# Substitutions in a minibinder against shikimate kinase

An aromatic ring stands out at this site on shikimate kinase from Cytophagales: a tyrosine, carried on a helix just after a glycine-rich loop. Facing it is a minibinder of 89 residues. Every structure and binding outcome here comes from a computational model, and none has been measured.

Target sequence: MKLGKIYLIGMPGSGKSYFGKQLASSVEFPFVDLDHEIELQEGKEISAIFSEKGEAHFRKVESKMLVSLSEKYPGAIISTGGGTPCFHKGMEYMKDHGITIFLEADRELLIERIARKDHRPLMQGDVENRVDELLKARLPIYRSAHISIEHRDIDLLLAAIKAL

Starting binder: QVDPYPIFFEPLPKGLSREKAEELLRRFRPEEFGLEDDEVEVGIVYDDDDDDGDDPPPFFRVVFKRPFDLAEFRRLHRKMVAFLERLLQ

Backbone model:
């Protein structure tokens, strides 16, 4: 099976980076984390980009980085940010340039993981309410991915990719 | 502007001791893979930003500081897996 780019999509706390690293090892592909690459390019954390230049600026940078990485790597596992599919027609772009995988996660699990790993800003708000708002807004887009998985099973995922 | 570097990740055993982890890093020799010292950055990652639950394994991580084509990356990937298997047995 000849694999091209594989984009991992899902909420914060869905395990895109961890599963992505395992998948990359299994298929012998490089792993790329979109948010990390943005931080390297900008020389600052994403939270600082938001506070200094605003969300609209970040989403433009994010969209440009998505294209740049996609053009650079004919084969890679690309872990995207939670909002990457939702702005600048990001989902349409990814579906045109590779295989999109939505990593489903249980709502309660997302809340637990976000709360446990939450840093200062998210703990000031109701984490449960924020997760619900983001899911409501994003699920229709996430579910338009080529494949949605609930279980983190690489063999099952590869079989689903082959059936496309 | 910084060009993205390809990254090798390989899961390590969950029970890996700190001493064994440090041995893996100390014994990694870039020249055994045809690489210069400044062409790689090696480490072990114990935590994941997208936390996935109760006890993720650590990963052996190699950042390559030059571009490789995919075939070249896959050859190096296999050599690095073999290196890890030898030291973990």
């Amino acid at each position: 099976m000849k694999l091209g780019k594989i984009y991992l999509i899902g909420m914060p706390g869905s395990g895109k980076s961890y599963f992505g690293k395992q998948l990359a090892s299994s298929v012998e592909f490089p792993f790329v984390d979109l948010d990390h690459e943005i931080e390297l390019q900008e020389g600052k954390e994403i939270s600082a980009i938001f506070s200094e230049k605003g969300e609209a600026h970040f989403r433009k940078v994010e969209s440009k980085m998505l294209v740049s990485l996609s053009e650079k790597y004919p084969g890679a596992i690309i872990s995207t940010g939670g909002g990457t599919p939702c702005f600048h027609k990001g989902m349409e772009y990814m579906k045109d340039h590779g295989i999109t995988i939505f990593l489903e996660a249980d709502r309660e699990l997302l809340i637990e993981r976000i709360a446990r790993k939450d840093h200062r800003p998210l703990m000031q708000g109701d984490v449960e309410n924020r997760v619900d708002e983001l899911l409501k807004a994003r699920l229709p887009i996430y579910r338009s991915a080529h494949i949605s998985i609930e279980h983190r099973d690489i063999d099952l995922l590869l079989a689903a990719i082959k059936a496309l | 502007q910084v060009d993205p570097y390809p990254i090798f990740f390989e899961p390590l055993p969950k029970g890996l001791s700190r001493e064994k982890a440090e041995e893996l890093l100390r014994r990694f020799r870039p020249e055994e893979f045809g690489l210069e010292d400044d062409e790689v950055e090696v480490g072990i990652v114990y935590d994941d930003d997208d936390d996935d639950g109760d006890d993720p394994p650590p990963f052996f991580r190699v950042v390559f500081k030059r571009p490789f084509d995919l075939a070249e990356f896959r050859r190096l990937h296999r050599k690095m897996v073999a290196f890890l298997e030898r030291l973990l047995q």

At the outset, the binder's third strand lies against that tyrosine, target Tyr18. Its first strand pairs with the backbone of target Phe31, and its second helix covers target Glu28, Phe29 and Pro30. Each round makes substitutions in the best binder so far, the parent, and is judged against it.

## Round 1: p.Phe59Met/p.Arg78Lys

What happens when a third-strand phenylalanine becomes methionine and a second-helix arginine becomes lysine?

Prediction: The modelled interaction gets weaker, and the parent stays. Binder Phe59 rests against target Tyr18, Lys21 and Gln22, whereas methionine reaches only Lys21. Binder Lys78 still touches target Glu28 but lacks the arginine's salt bridge. Either loss could be responsible.

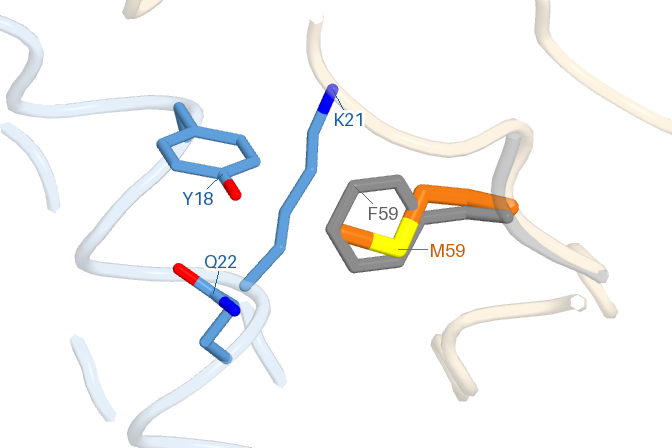
Binder p.Phe59Met beside target Tyr18, Lys21 and Gln22, with the old side chain gray, the new one orange and target residues blue. Dashes in these pictures mark polar contacts in a single prediction; the description keeps to bonds found in a majority of the models.

## Round 2: p.Glu10Tyr/p.Asp47His

How does the binder respond when acids in its first and second strands give way to rings?

Prediction: Modelled binding is about unchanged, so the parent is kept. Binder Tyr10 only grazes target Ser25, to which the glutamate hydrogen-bonds, and His47 loses the aspartate's salt bridge to target Lys117. A new hydrogen bond from the backbone of binder Phe9 to Ser25 may partly compensate.

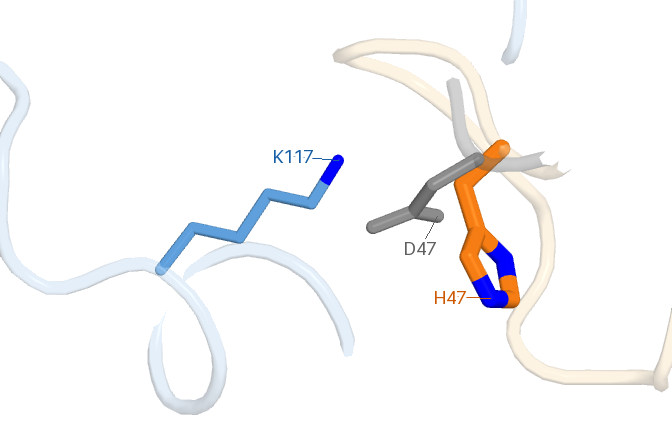
Binder p.Asp47His with target Lys117.

## Round 3: p.Glu10Arg/p.Arg78Phe

What if position 10 reverses its charge while position 78 turns aromatic?

Prediction: This pair is predicted to weaken binding and is dropped. In the parent, these positions hydrogen-bond to target Ser25 and form a salt bridge with target Glu28. The variant cannot be placed reliably on the target, so its contacts offer no explanation.

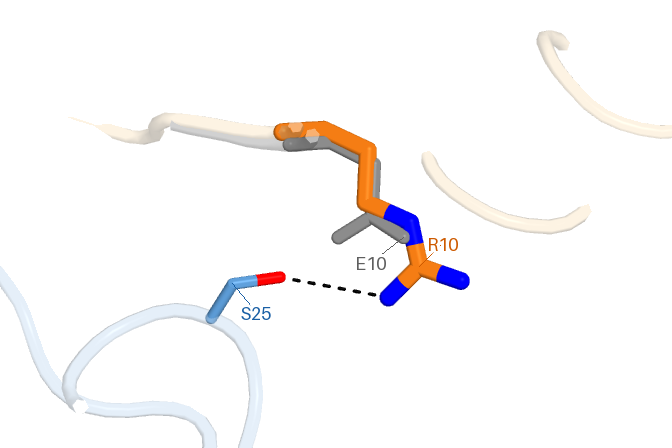
Binder p.Glu10Arg with target Ser25.

## Round 4: p.Val2Tyr/p.Phe9Tyr

What do tyrosines do in the amino-terminal loop and the first strand?

Prediction: The variant is predicted to bind far more tightly and becomes the parent. Binder Val2 has no lasting contact, but Tyr2 lies against target Glu37, Leu40, Gln41 and Met65 and hydrogen-bonds to Glu37. A ring tipped with a hydroxyl suits such a partly greasy, partly polar patch.

Binder Tyr9 keeps the phenylalanine's contacts with target Lys21 and Phe31, while binder Pro4 and Tyr5 let go of target Tyr73. Position 2 looks the likelier source of the gain, although neither substitution is tested alone.

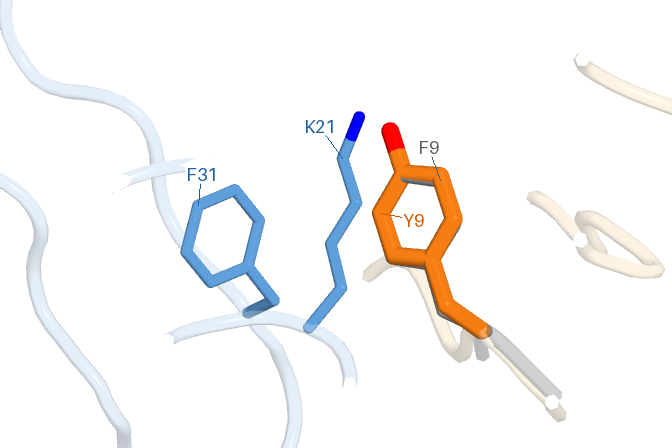
Binder p.Phe9Tyr with target Lys21 and Phe31.

## Round 5: p.Asp50Ser/p.Phe59Met

Suppose a loop aspartate becomes serine, together with methionine at 59: which way does binding move?

Prediction: The modelled interaction gets much weaker, and neither substitution is kept. Binder Asp50 sits against target Gly15 and hydrogen-bonds to the backbone of Lys16 and Ser17, a natural setting for a carboxylate. Serine merely brushes the target. Binder Met59 holds target Tyr18 and Lys21 but misses Gln22, so both changes may contribute.

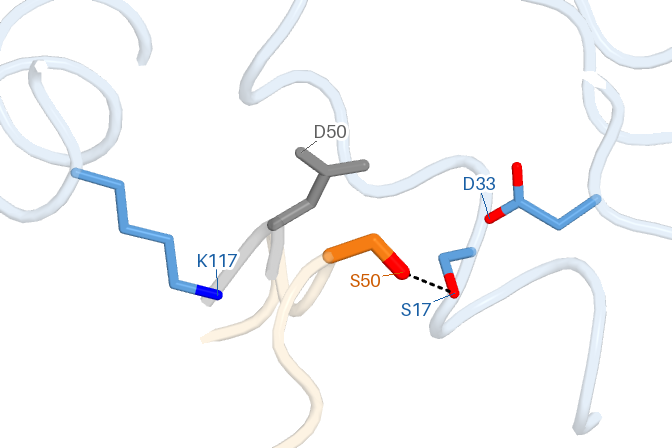
Binder p.Asp50Ser with target Ser17, Asp33 and Lys117, the old binder superimposed on the new pose.

## Round 6: p.Tyr2Ala/p.Asp50Ala/p.Pro56Ala

What follows when two loop residues and a third-strand proline become alanine?

Prediction: The predicted effect is strongly negative, and the parent stands. Binder Ala2 loses the patch around target Glu37, and Ala50 loses target Gly15, Lys16 and Ser17. Binder Ala56 touches target Tyr18 as the proline does, which suggests that the cost lies mainly in the loops.

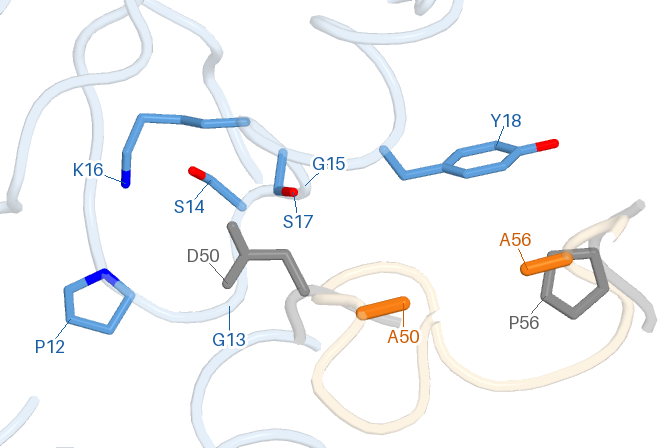
Binder p.Asp50Ala/p.Pro56Ala with the target stretch from Pro12 to Tyr18.

## Round 7: p.Tyr2Phe/p.Phe59Asn

What comes of removing the hydroxyl at position 2 and placing a small amide at 59?

Prediction: This binder is predicted to bind far more weakly and is set aside. Its Phe2 retains target Leu40 and Gln41 but loses Met65 and Glu37, including the hydrogen bond. Its Asn59 scarcely reaches target Lys21 and leaves Tyr18 and Gln22. Both the hydroxyl at 2 and the ring at 59 plausibly matter, though their shares cannot be separated.

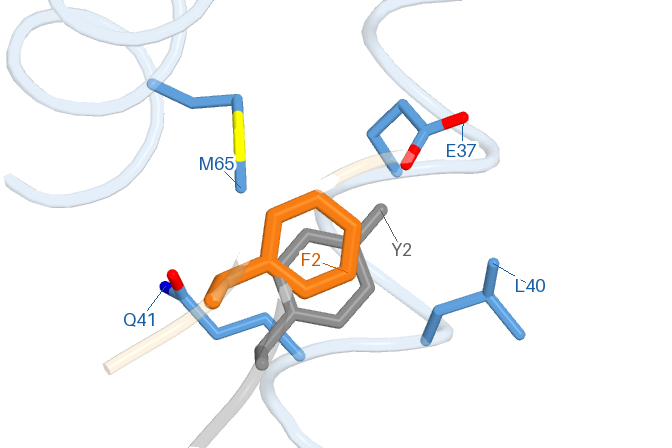
Binder p.Tyr2Phe with target Glu37, Leu40, Gln41 and Met65.

## Round 8: p.Asp48Glu/p.Gly53Pro/p.Pro57Ala

In and around the binder's acidic loop, what happens when an acid lengthens, one proline arrives and another leaves?

Prediction: The modelled interaction gets stronger, and all three substitutions carry forward. Binder Asp48 hardly meets target Lys117, whereas Glu48 hydrogen-bonds to it through its backbone. Binder Gly53 only skims target Arg113, while Pro53 rests on target Arg116 and may stiffen the loop. Binder Ala57 preserves the contact with target Tyr18, which binder Asp47 now joins and Pro56 leaves. The benefit may come from the loop settling differently as a whole.

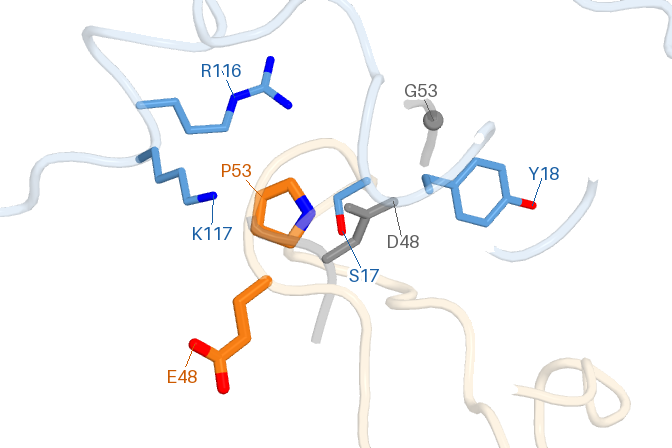
Binder p.Asp48Glu/p.Gly53Pro with target Ser17, Tyr18, Arg116 and Lys117.

## Round 9: p.Asp3Glu/p.Asp49Ile

What if one loop aspartate grows longer and another turns hydrophobic?

Prediction: The predicted effect is positive, giving a new parent. Binder Glu3 maintains the salt bridge to target Lys72. Binder Asp49 pairs with target Lys117 but also sits near the like charge of target Asp33, whereas Ile49 lies against target Tyr18. Relief of repulsion and new nonpolar contact may outweigh the lost bonds to Lys117 and the lost hydrogen bond from binder Asp50 to target Gly15.

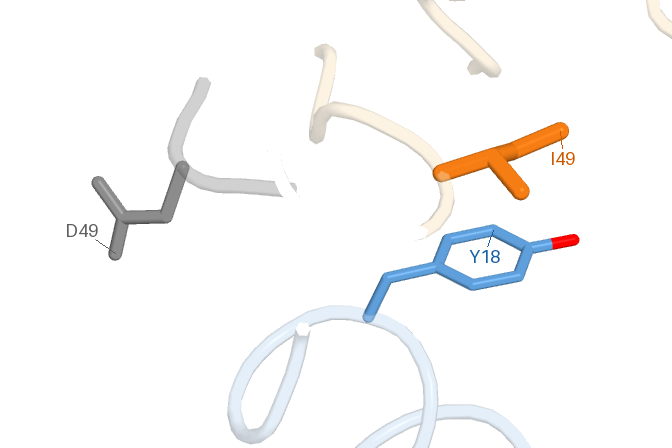
Binder p.Asp49Ile with target Tyr18, the old binder superimposed on the new pose.

## Round 10: p.Asp50Phe/p.Asp69Thr

How does a hydrophobic residue fare next door at 50, with threonine in another loop?

Prediction: The pair is predicted to weaken binding greatly and is discarded. In this parent, Asp50 holds target Arg113 through a salt bridge and a backbone hydrogen bond. Phenylalanine touches target Ser14, Gly15, Tyr18 and Arg113 but makes neither bond. Binder position 69 has no stable contact either way.

Farther off, binder Phe68 leaves target Pro30 and Tyr73, and binder Tyr2 stops packing against target Glu37. Added bulk seems a poor exchange for the acid.

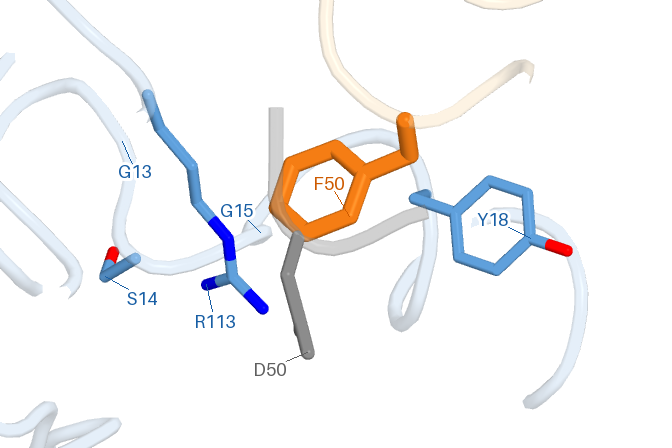
Binder p.Asp50Phe with target Gly13, Ser14, Gly15, Tyr18 and Arg113, the old binder superimposed on the new pose.

## Round 11: p.Pro6Met/p.Asp47Glu

What results from methionine just before the first strand and a longer acid in the second?

Prediction: The variant is predicted to bind more weakly, so the parent remains. Binder Met6 adds target Pro30 to the proline's contact with Tyr73, while binder Phe68 loses both, along with target Pro74. Binder Glu47 keeps most of the aspartate's contacts with target Ser17, Tyr18 and Lys21, missing only the hydrogen bond to the Tyr18 backbone. One reading is that methionine crowds out Phe68.

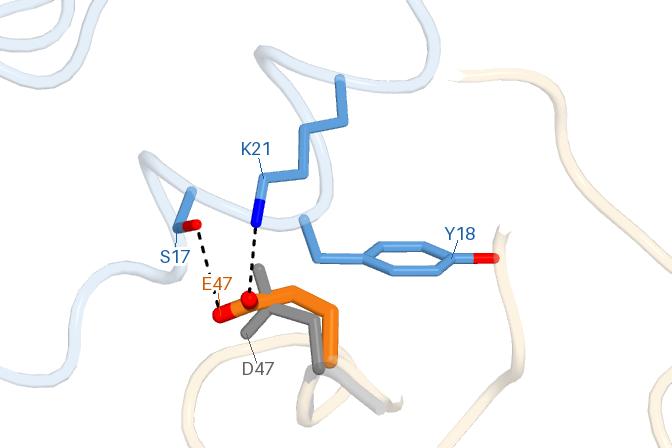
Binder p.Asp47Glu with target Ser17, Tyr18 and Lys21.

## Round 12: p.Pro6Met/p.Asp50Phe

How do methionine at 6 and phenylalanine at 50 behave together?

Prediction: The modelled interaction gets far weaker, and the parent is retained. Binder Met6 again covers target Pro30 and Tyr73 as binder Phe68 withdraws. Binder Phe50 now meets target Ser14, Gly15, Ala105, Leu109 and Arg152, keeping the backbone bond to Arg113 without the salt bridge. New bonds from binder Glu48 and Ile49 to Arg113 apparently fail to make up the difference.

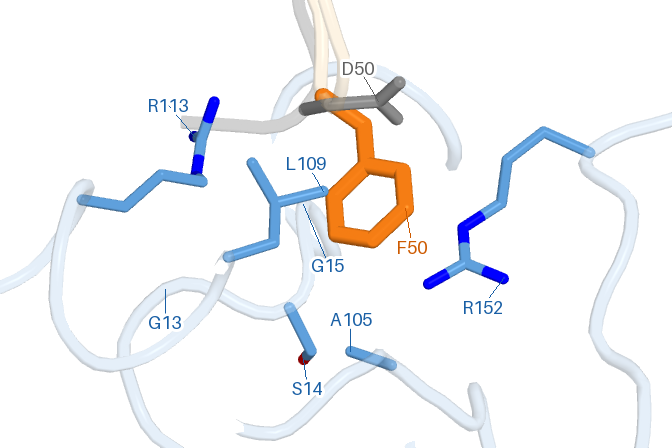
Binder p.Asp50Phe with target Gly13, Ser14, Gly15, Ala105, Leu109, Arg113 and Arg152.

## Round 13: p.Asp47Glu/p.Asp54Thr

What if glutamate at 47 comes with a threonine in the acidic loop?

Prediction: The predicted effect is roughly neutral, and the parent stays. Binder Glu47 again preserves the hydrogen bond to target Ser17 and the salt bridge to Lys21. Binder Thr54 gives up the aspartate's salt bridge to target Arg116, seemingly at little cost. This tolerance of Glu47 points toward Met6 as the trouble in round 11.

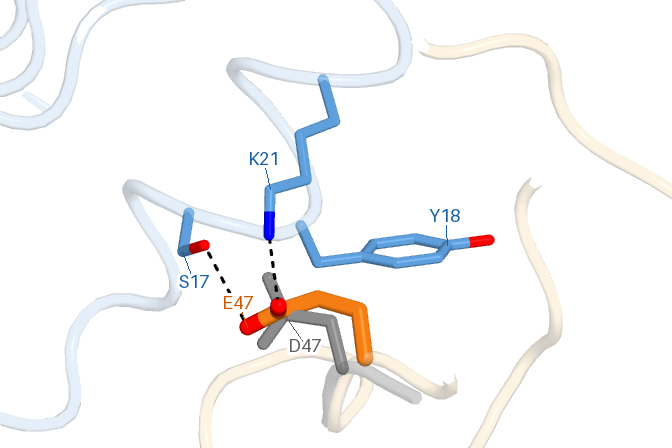
Binder p.Asp47Glu beside target Ser17, Tyr18 and Lys21.

## Round 14: p.Pro11Tyr/p.His77Arg

Where do a first-strand tyrosine and a second-helix arginine take the design?

Prediction: They are predicted to weaken binding sharply and are not kept. Binder Pro11 rests on target Ser25, whereas tyrosine lies against target Gln22. Binder Arg77 retains the histidine's contacts with target Ser25 and Glu28, adding hydrogen bonds to the former and a salt bridge to the latter. Those gains do not explain the outcome. The cost may lie elsewhere, as binder Pro53 leaves target Arg116 and binder Phe68 leaves target Pro30 and Tyr73.

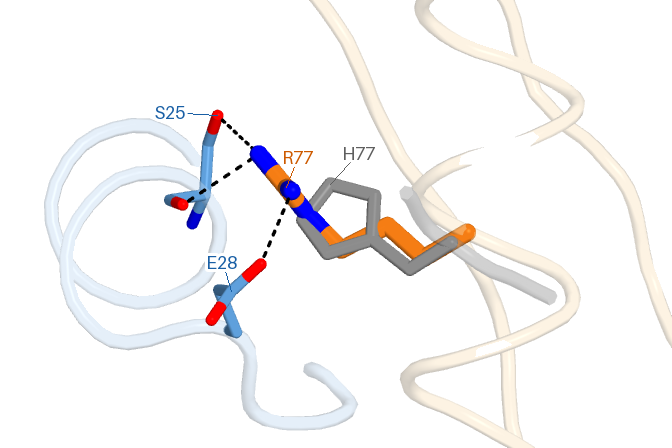
Binder p.His77Arg with target Ser25 and Glu28.

## Round 15: p.Arg74Gly/p.His77Lys

What happens when the second helix takes a glycine and a lysine?

Prediction: Computed binding holds about level, leaving the parent in place. Binder Arg74 hydrogen-bonds to the backbone of target Val27 and Glu28 and lies against Glu28 and Phe29, all of which glycine forfeits. Binder Lys77 keeps the histidine's contacts and adds a hydrogen bond to the backbone of target Ser25. Perhaps Arg74 contributes little, or perhaps lysine offsets its loss.

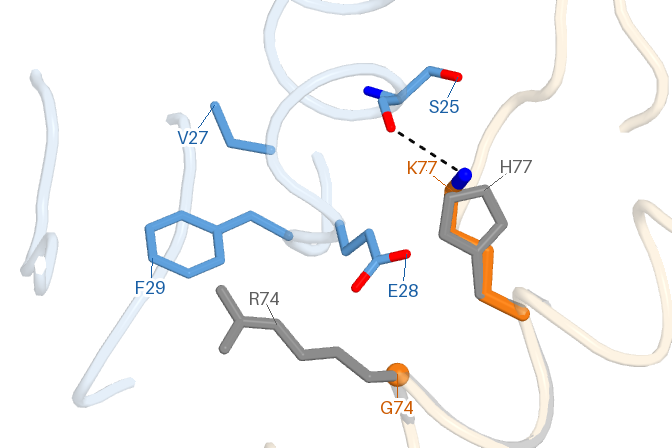
Binder p.Arg74Gly/p.His77Lys with target Ser25, Val27, Glu28 and Phe29.

## What does this target want from a binder?

The best design comes from round 9 and is predicted to bind far more tightly than the start, with a confidently modelled interface. It carries p.Val2Tyr/p.Asp3Glu/p.Phe9Tyr/p.Asp48Glu/p.Asp49Ile/p.Gly53Pro/p.Pro57Ala.

Final binder: QYEPYPIFYEPLPKGLSREKAEELLRRFRPEEFGLEDDEVEVGIVYDEIDDDPDDPAPFFRVVFKRPFDLAEFRRLHRKMVAFLERLLQ

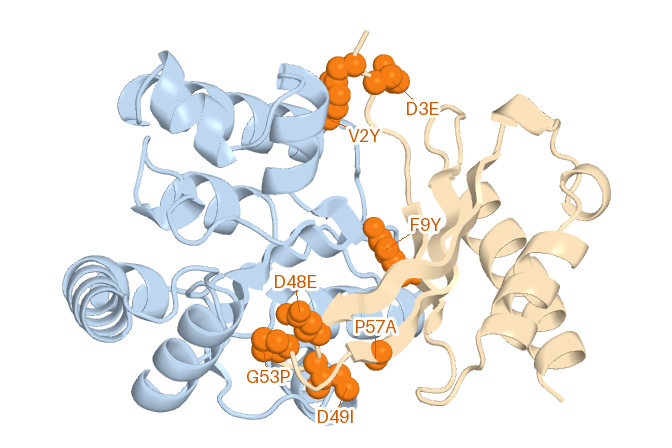
The whole final complex, with the target pale blue, the binder pale orange and side chains that differ from the start as orange spheres.

Because substitutions always come in groups here, each preference is an inference. The predictions favor tyrosine at binder position 2 for the patch around target Glu37, and phenylalanine at 59 against target Tyr18, Lys21 and Gln22. In the acidic loop, they favor aspartate at 50 near target Arg113, isoleucine at 49 on target Tyr18, and proline at 53 on target Arg116. Either acid appears acceptable at binder position 47.

They also favor preserving the backbone pairing of binder Ile7 with target Phe31, and the seat of binder Phe68 on target Pro30 and Tyr73, whose loss repeatedly accompanies weaker modelled binding. They disfavor variants that remove the acid at 50, the ring at 59 or the arginine at 78, or that put larger residues in place of binder Pro6 or Pro11, even when new contacts appear.